# Antibody substitutions against a Sphingomonadaceae signal peptide protein

The target is a signal peptide protein from Sphingomonadaceae, or possibly one domain of it.

Target sequence: MTTEVWDCVTKAPFGEQKSVFTIVRDGDSFTGSNVADIGVLPVIDGRIEGDRLVWKMPTTKPMPMTLIGKAVIDGDRLEGTVTIGPMGKAAMTGVRRS

Starting Fv, numbered sequentially along each chain: VH: QITLKESGPTLVKPTQTLTLTCSFSGFSLSTAGNIVGWIRQPPGKALEWLALIVSSDRKFHTTSLKTRLTISKDTSKNQVVLTMTNMDPVDTATYYCARDEFTWDYNKEPNEIWGQGTTVTVSS VL: ELVLTQPPSVSAAPGQKVTISCSGSSSNVGYPPVSWYQQLPGTAPKLLIYDNGKRPSGIPDRFSGSKSGTSATLGITGLQTGDEADYYCGTWDESTDLEVFGGGTELTVL

Here is the predicted structure of the unmutated complex.
Amino acid sequence: MTTEVWDCVTKAPFGEQKSVFTIVRDGDSFTGSNVADIGVLPVIDGRIEGDRLVWKMPTTKPMPMTLIGKAVIDGDRLEGTVTIGPMGKAAMTGVRRS
Amino acid sequence: QITLKESGPTLVKPTQTLTLTCSFSGFSLSTAGNIVGWIRQPPGKALEWLALIVSSDRKFHTTSLKTRLTISKDTSKNQVVLTMTNMDPVDTATYYCARDEFTWDYNKEPNEIWGQGTTVTVSS
Amino acid sequence: ELVLTQPPSVSAAPGQKVTISCSGSSSNVGYPPVSWYQQLPGTAPKLLIYDNGKRPSGIPDRFSGSKSGTSATLGITGLQTGDEADYYCGTWDESTDLEVFGGGTELTVL
């Protein structure tokens, strides 16, 4: 298992959100969380395909909803999206903390 | 205080087009994060989401009715309009509009507000 | 497609406790949060429980929710005649990108 910490920004039409994305790799899967000033979103069903990450984050606003994250890691950079159901996709970028 | 009210015909004939208006106050669809949608409930049956519109004008329609549904907003009038074509007796239901919000504030409790509903009967 | 199954009806006397179950048609009722809605006769549904067991402001603590495995449960203690209503569970259906509701449970207070 390896632990990675990323400083991330998610940009959506309703504002930007900074977060600390913690990734704990275990084979083809990962666990972790996204921590922001306003709360914590746990990682559910984290999967790894080479440099690609796919995961889910449950939420209750506007309704019970699952946010879907997809990202590619290239060295010290993370680039991807968070899908927010009918709200569409928000861009997510990150820089490795180290 | 957020309020929503549905208006439109209460009786339509098969094959006609239904147009329902949701008039609301206490929020604006020009404000990011707001969602207005339509839900129906046939007599004695489960609730079913039909369509949603968000402040950015993105729209979603339930797959089974996508070709029959149109949703639009008029932000200046605080209205959302649902149009449903080719009405059939099985579409007899109470139709609700509802507002909710998406926010990055995970600790904020849901603020989901429903209108009182309008009953639409589809009969010849 | 996710189907949420509830008993069609339950009943109990005033002051008693009742539980209402919500089971998924597959293993998908595992992690998405479950909400519960109360629909009093002739009124719109009202959010009663969210995030499996949290209560919005104004909902008394005699209403409770829990989730275990693939099943969710609404509990109501100290039943009152004003609790006669239809109760619906709801959760996210990833295949449709919509909330899906259960078929509803009619609560009668005898």

No experiment stands behind these structures or binding outcomes; all are predictions.

## 1. VH D100->S + D105->L + P110->Q

In CDR-H3, VH D100 rests against target P62, VH D105 meets target I38, and VH P110 grazes target K61.

Think of this trio as a predicted downgrade to binding, leaving the starting design as the incumbent. The candidate has no reliable modelled placement, so contacts cannot explain the loss.

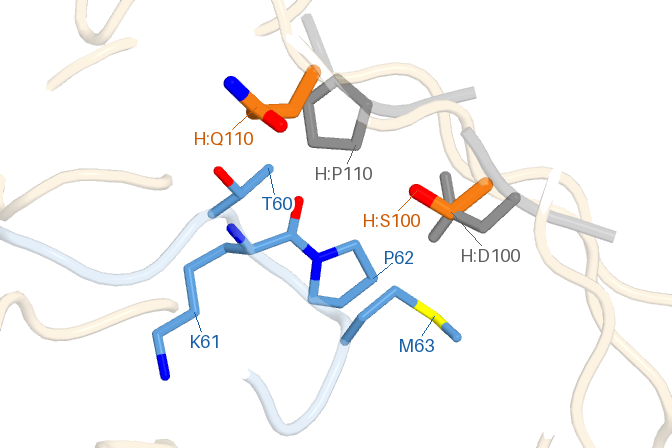
VH D100->S + P110->Q beside target T60 to M63, with old side chains gray, new ones orange and target residues blue. Only one of the repeated predictions is pictured each time, with dashes for its possible hydrogen bonds; a bond that most other predictions lack is treated as absent in the text.

## 2. VH D100->A + P110->Y

The aspartate against target P62 becomes a small alanine, and the proline near target K61 becomes aromatic.

The binder with this pair is a far stronger predicted hit and becomes the incumbent. VH A100 only brushes target M63, but VH Y110 lies against target M63 and P64. VH F102 gains target M63 and P86, and VH A32 gains target P13, while VH I35 leaves target P62 and M87. Removing a charge and adding a ring plausibly suit this nonpolar surface, though their contributions cannot be separated.

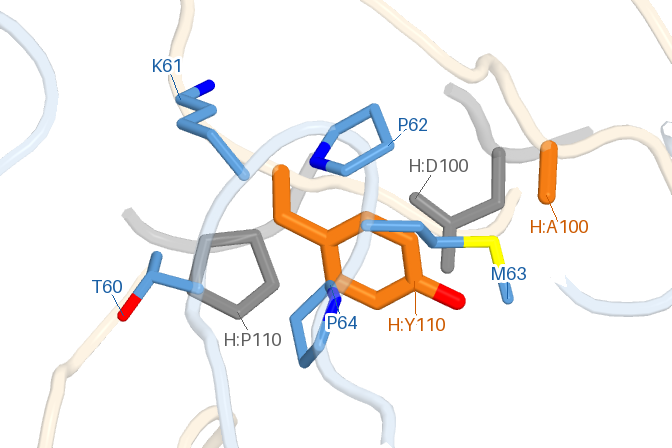
VH D100->A + P110->Y with target T60 to P64.

## 3. VH K108->D + VL P33->I + VL D97->I

The backbone of VH K108 (CDR-H3) hydrogen-bonds to target K61. VL P33 (CDR-L1) touches target P64 and M65, and VL D97 (CDR-L3) touches target G85 and P86.

Once these substitutions are in the sequence, affinity is expected to be much lower, so they are dropped. VH D108 and VL I97 preserve the old contacts, while VL I33 trades target M65 for T59 and T60. VH W104 and D105 lose target K61, and VH Y110 loses target M63, suggesting a disturbed CDR-H3.

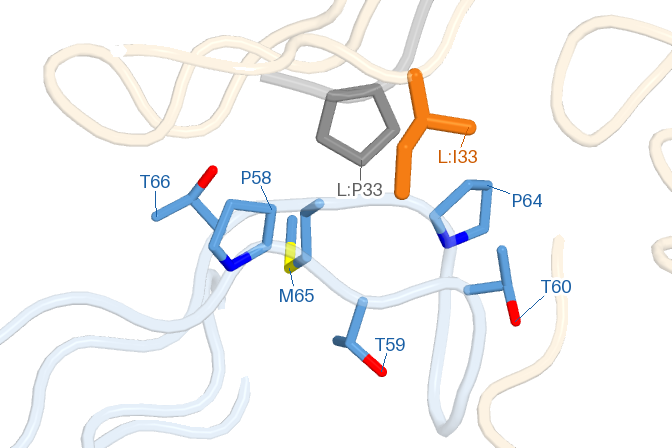
VL P33->I with target P58 to T60 and P64 to T66.

## 4. VH E112->Y + VL D97->H

VH E112 in CDR-H3 makes no lasting target contact, whereas VL D97 sits against target G85 and P86.

This pair versus the incumbent in predicted binding: a large advantage to the incumbent. VH Y112 also makes no lasting contact, and VL H97 retains only target P86. Hydrogen bonds from VH D105 to target K61 and from VL Y31 to target K56 disappear, so the cost may be indirect.

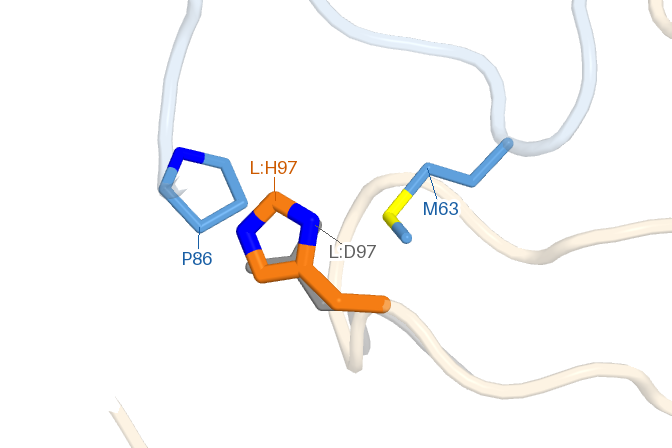
VL D97->H near target M63 and P86, with the old binder laid onto the new pose.

## 5. VH R58->T + A100->Q + W104->H

VH R58 (CDR-H2) hydrogen-bonds to the backbone of target P86, and VH A100 skims target M63. VH W104 (CDR-H3) spreads across target F14 to Q17, I38, K61, P62 and I84, and hydrogen-bonds to the G15 backbone.

Think of this set as a major downgrade to predicted binding; the incumbent stays. No dependable pose emerges. Histidine may cover too little of the tryptophan's site, although losing the arginine or crowding VH position 100 could also matter.

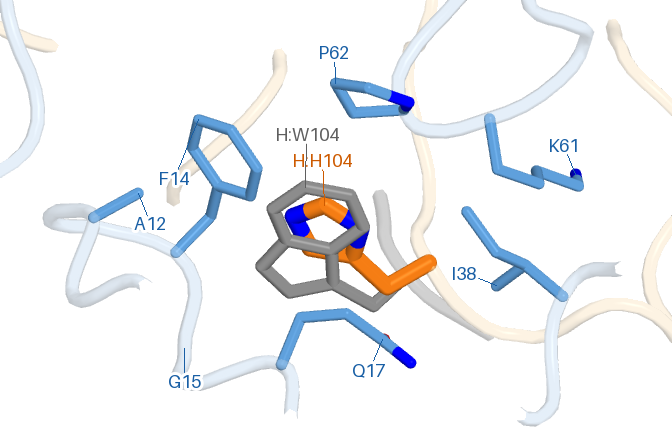
VH W104->H laid onto the earlier pose, near target F14, G15, I38 and P62.

## 6. VH V54->T + VH F60->R + VL D97->H

In CDR-H2, VH V54 contacts target P86 and M87, and VH F60 contacts target P86. VL D97 meets the same target loop at G85 and P86.

The binder with these substitutions is a stronger predicted hit and takes over as incumbent. VH T54 keeps only target M87, while VH R60 and VL H97 preserve their predecessors' contacts. VH R58 moves its hydrogen bond to the backbone of target M87, and VL E94 gains contact with target K56.

Polar CDR-H2 side chains may suit this loop's exposed backbone. VL D97->H also appears in the unsuccessful candidate 4, so it does not decide the outcome alone.

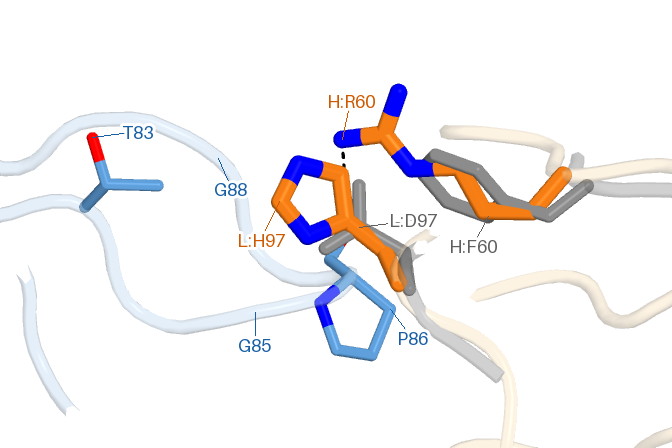
VL D97->H + VH F60->R with target T83, G85, P86 and G88.

## 7. VH W104->Y + VL P32->A

VH W104 occupies its broad site around target F14, I38 and P62. VL P32 in CDR-L1 only just reaches target T66.

With this pair in the sequence, predicted affinity is much lower, and the incumbent holds. The candidate cannot be placed with confidence. Tyrosine may not reproduce the indole's shape and hydrogen bond, and removing proline may also loosen CDR-L1.

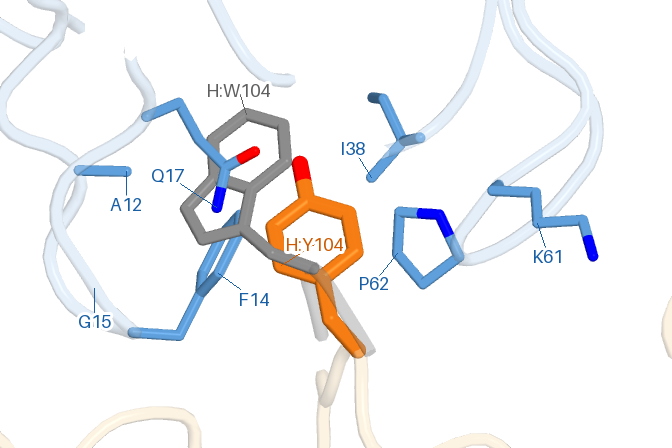
VH W104->Y with target F14, G15, Q17, I38 and P62.

## 8. VH W104->S + K108->D

Both CDR-H3 residues meet target K61, VH W104 as part of its wide footprint and VH K108 through its backbone.

Against the incumbent, this pair loses by a wide margin in computed binding and is discarded. Its bound arrangement is uncertain. Serine would probably leave the tryptophan's site largely empty, but the charge reversal is a second suspect.

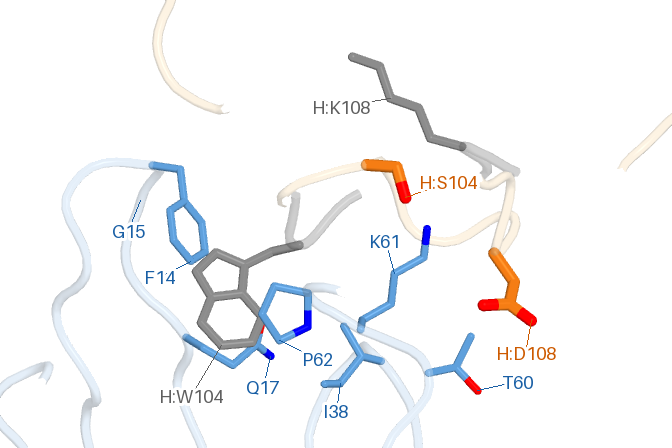
VH W104->S + K108->D laid onto the earlier pose, near target F14, I38, K61 and P62.

## 9. VH Y110->P + VL P33->V + VL D51->E

VH Y110 covers target M63 and P64, and VL P33 meets target P64 and M65. VL D51 (CDR-L2) touches and hydrogen-bonds to target T60.

Think of this combination as a steep predicted downgrade, with nothing carried forward. VL E51 keeps the hydrogen bond, and VL V33 retains only target P64. VH P110 merely grazes target T60 and K61, while VH F102 loses target M63, M65 and P86. This partly undoes candidate 2, pointing to the missing tyrosine as a likely cause.

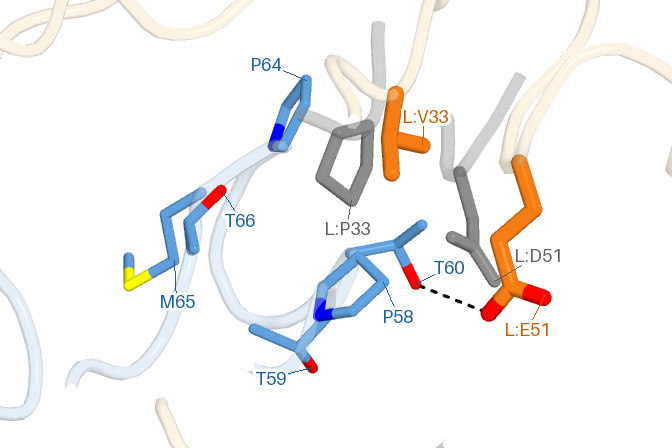
VL P33->V + D51->E with target P58 to T60 and P64 to T66.

## 10. VH F102->Y + VH K108->D + VL D51->Q

VH F102 (CDR-H3) nestles among target F14, P62, M63, M65, I84, P86 and M87. VH K108 and VL D51 hydrogen-bond to target K61 and T60, respectively.

Once these substitutions are in, modelled affinity is far lower, and the incumbent remains. VH Y102 keeps the same neighbours, but VH D108 disengages and VL Q51 leaves target T60 for P64. The lost hydrogen bonds could be responsible, as could a hydroxyl in a greasy pocket.

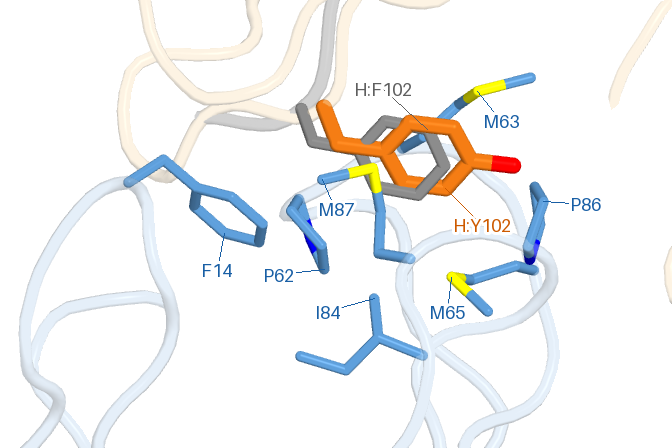
VH F102->Y among target F14, P62, M63, M65, I84, P86 and M87.

## 11. VH R60->F + Y110->P

Both positions return to their starting residues. In the incumbent, VH R60 leans on target P86, and VH Y110 on target M63 and P64.

The double reversion versus the incumbent: a large predicted binding advantage to the incumbent. There is no trustworthy pose to inspect, but the overlap with candidate 9 again suggests that VH Y110 matters.

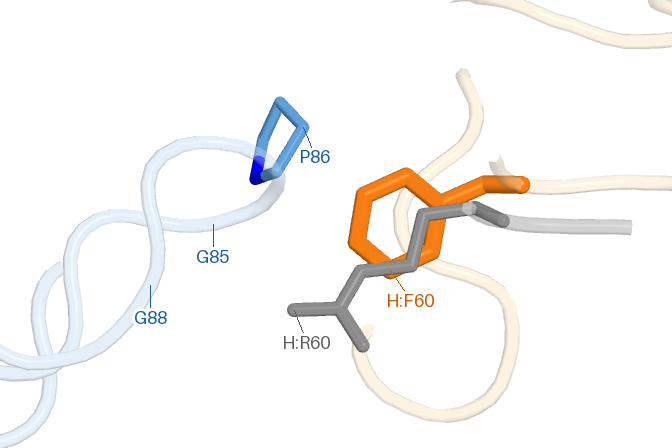
VH R60->F with target G85, P86 and G88.

## 12. VH E101->D + VH K108->R + VL D51->I

VH E101 (CDR-H3) lightly touches target P62 and M63. VH K108 bonds through its backbone to target K61, and VL D51 bonds to target T60.

Think of this set as a severe downgrade to expected binding, leaving the incumbent in place. The new contacts are unresolved. Both VH substitutions conserve charge, whereas isoleucine has no side-chain group to hydrogen-bond with target T60, which is one plausible cost.

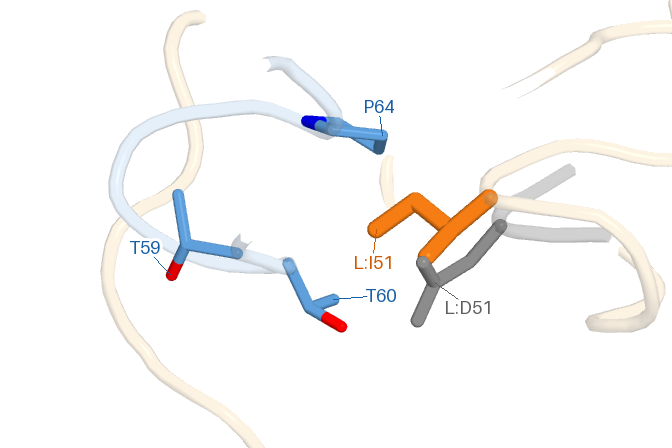
VL D51->I laid onto the earlier pose, near target T59, T60 and P64.

## 13. VH R60->E + VH T103->S + VL W92->Q

VH R60 contacts target P86, and VH T103 (CDR-H3) pairs backbone to backbone with target P62. VL W92 (CDR-L3) lies against target M63 and M65.

The binder with this trio is a much weaker predicted hit and is set aside. No convincing complex emerges. Glutamine may cover the methionines poorly, but neither VH substitution can be ruled out.

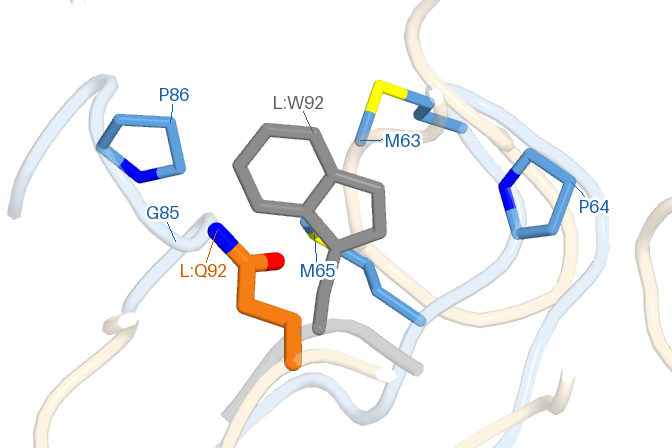
VL W92->Q laid onto the earlier pose, near target M63 to M65, G85 and P86.

## 14. VH E112->Y + VL P33->V + VL D51->E

VH E112 has no stable target partner. VL P33 rests on target P64 and M65, and VL D51 hydrogen-bonds to target T60.

Once these substitutions are in the sequence, predicted affinity is higher, and the candidate becomes the incumbent. VL V33 adds target P58, and VL E51 adds target T59 while keeping its hydrogen bond. VH Y106 gains target D37, and VL Y50 gains target P64.

Branched valine and longer glutamate may fill this edge better, at least with VH Y110 present, as it is not in candidate 9. VH Y112 still has no steady contact, so its role is unexplained.

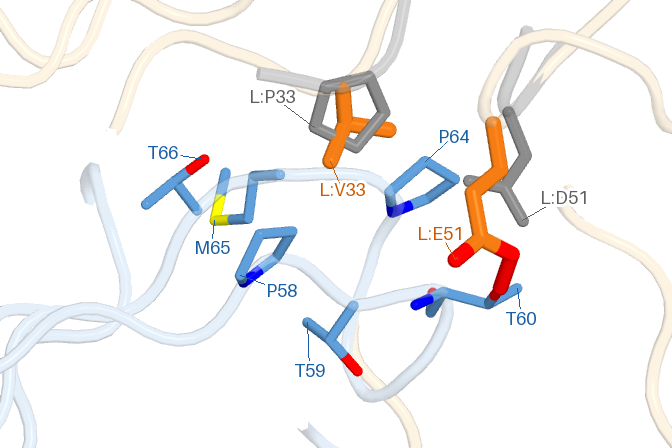
VL P33->V + D51->E with target P58, T59, T60, P64 and M65.

## 15. VH A32->V + R60->Q + K108->T

VH A32 (CDR-H1) touches target P13 and F14. VH R60 now hydrogen-bonds to the backbone of target P86, and the VH K108 backbone bonds to target K61.

This trio versus the incumbent in modelled binding: a large advantage to the incumbent. VH V32 keeps its neighbours, but VH Q60 and T108 lose those hydrogen bonds. VH Y110 also comes away from target M63 and P64, which probably compounds the loss.

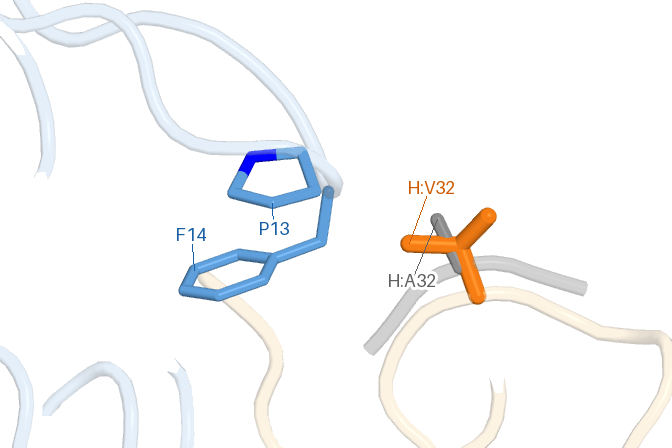
VH A32->V with target P13 and F14.

## The resulting design

The best design comes from candidate 14 and is predicted to bind far better than the start, with a confidently modelled interface. It carries VH V54->T + F60->R + D100->A + P110->Y + E112->Y and VL P33->V + D51->E + D97->H.

Final sequence: VH: QITLKESGPTLVKPTQTLTLTCSFSGFSLSTAGNIVGWIRQPPGKALEWLALITSSDRKRHTTSLKTRLTISKDTSKNQVVLTMTNMDPVDTATYYCARAEFTWDYNKEYNYIWGQGTTVTVSS VL: ELVLTQPPSVSAAPGQKVTISCSGSSSNVGYPVVSWYQQLPGTAPKLLIYENGKRPSGIPDRFSGSKSGTSATLGITGLQTGDEADYYCGTWDESTHLEVFGGGTELTVL

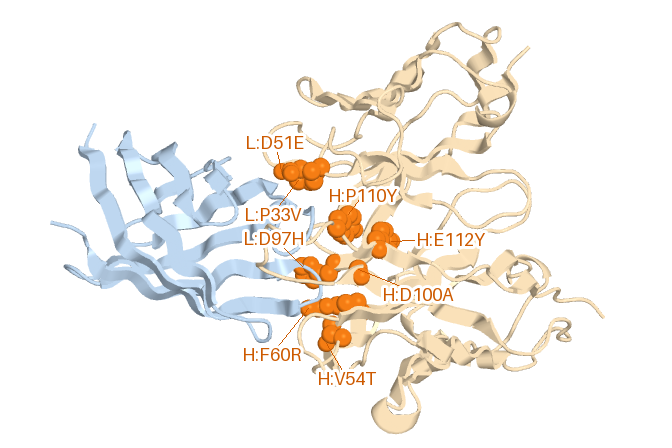
The final complex, with the target pale blue, the binder pale orange and side chains that differ from the start as orange spheres.

## What this target wants

The predictions favor aromatic side chains over the target's proline- and methionine-rich loops: VH F102 in the nonpolar pocket, VH W104 across target F14, I38 and P62, and VH Y110 and VL W92 around target M63. A small, uncharged residue at VH 100 accompanies them.

Around that core, they favor arginines at VH 58 and 60 for the backbone of target M87 and P86, an acidic residue at VL 51 for target T60, and a compact nonpolar residue at VL 33. The CDR-H3 backbone also stays hydrogen-bonded to target K61 and P62.

They disfavor shrinking the aromatics, restoring proline at VH 110, and replacing VH K108, even though its contact is through the backbone. Every candidate combines substitutions, so these preferences for individual positions remain inferences.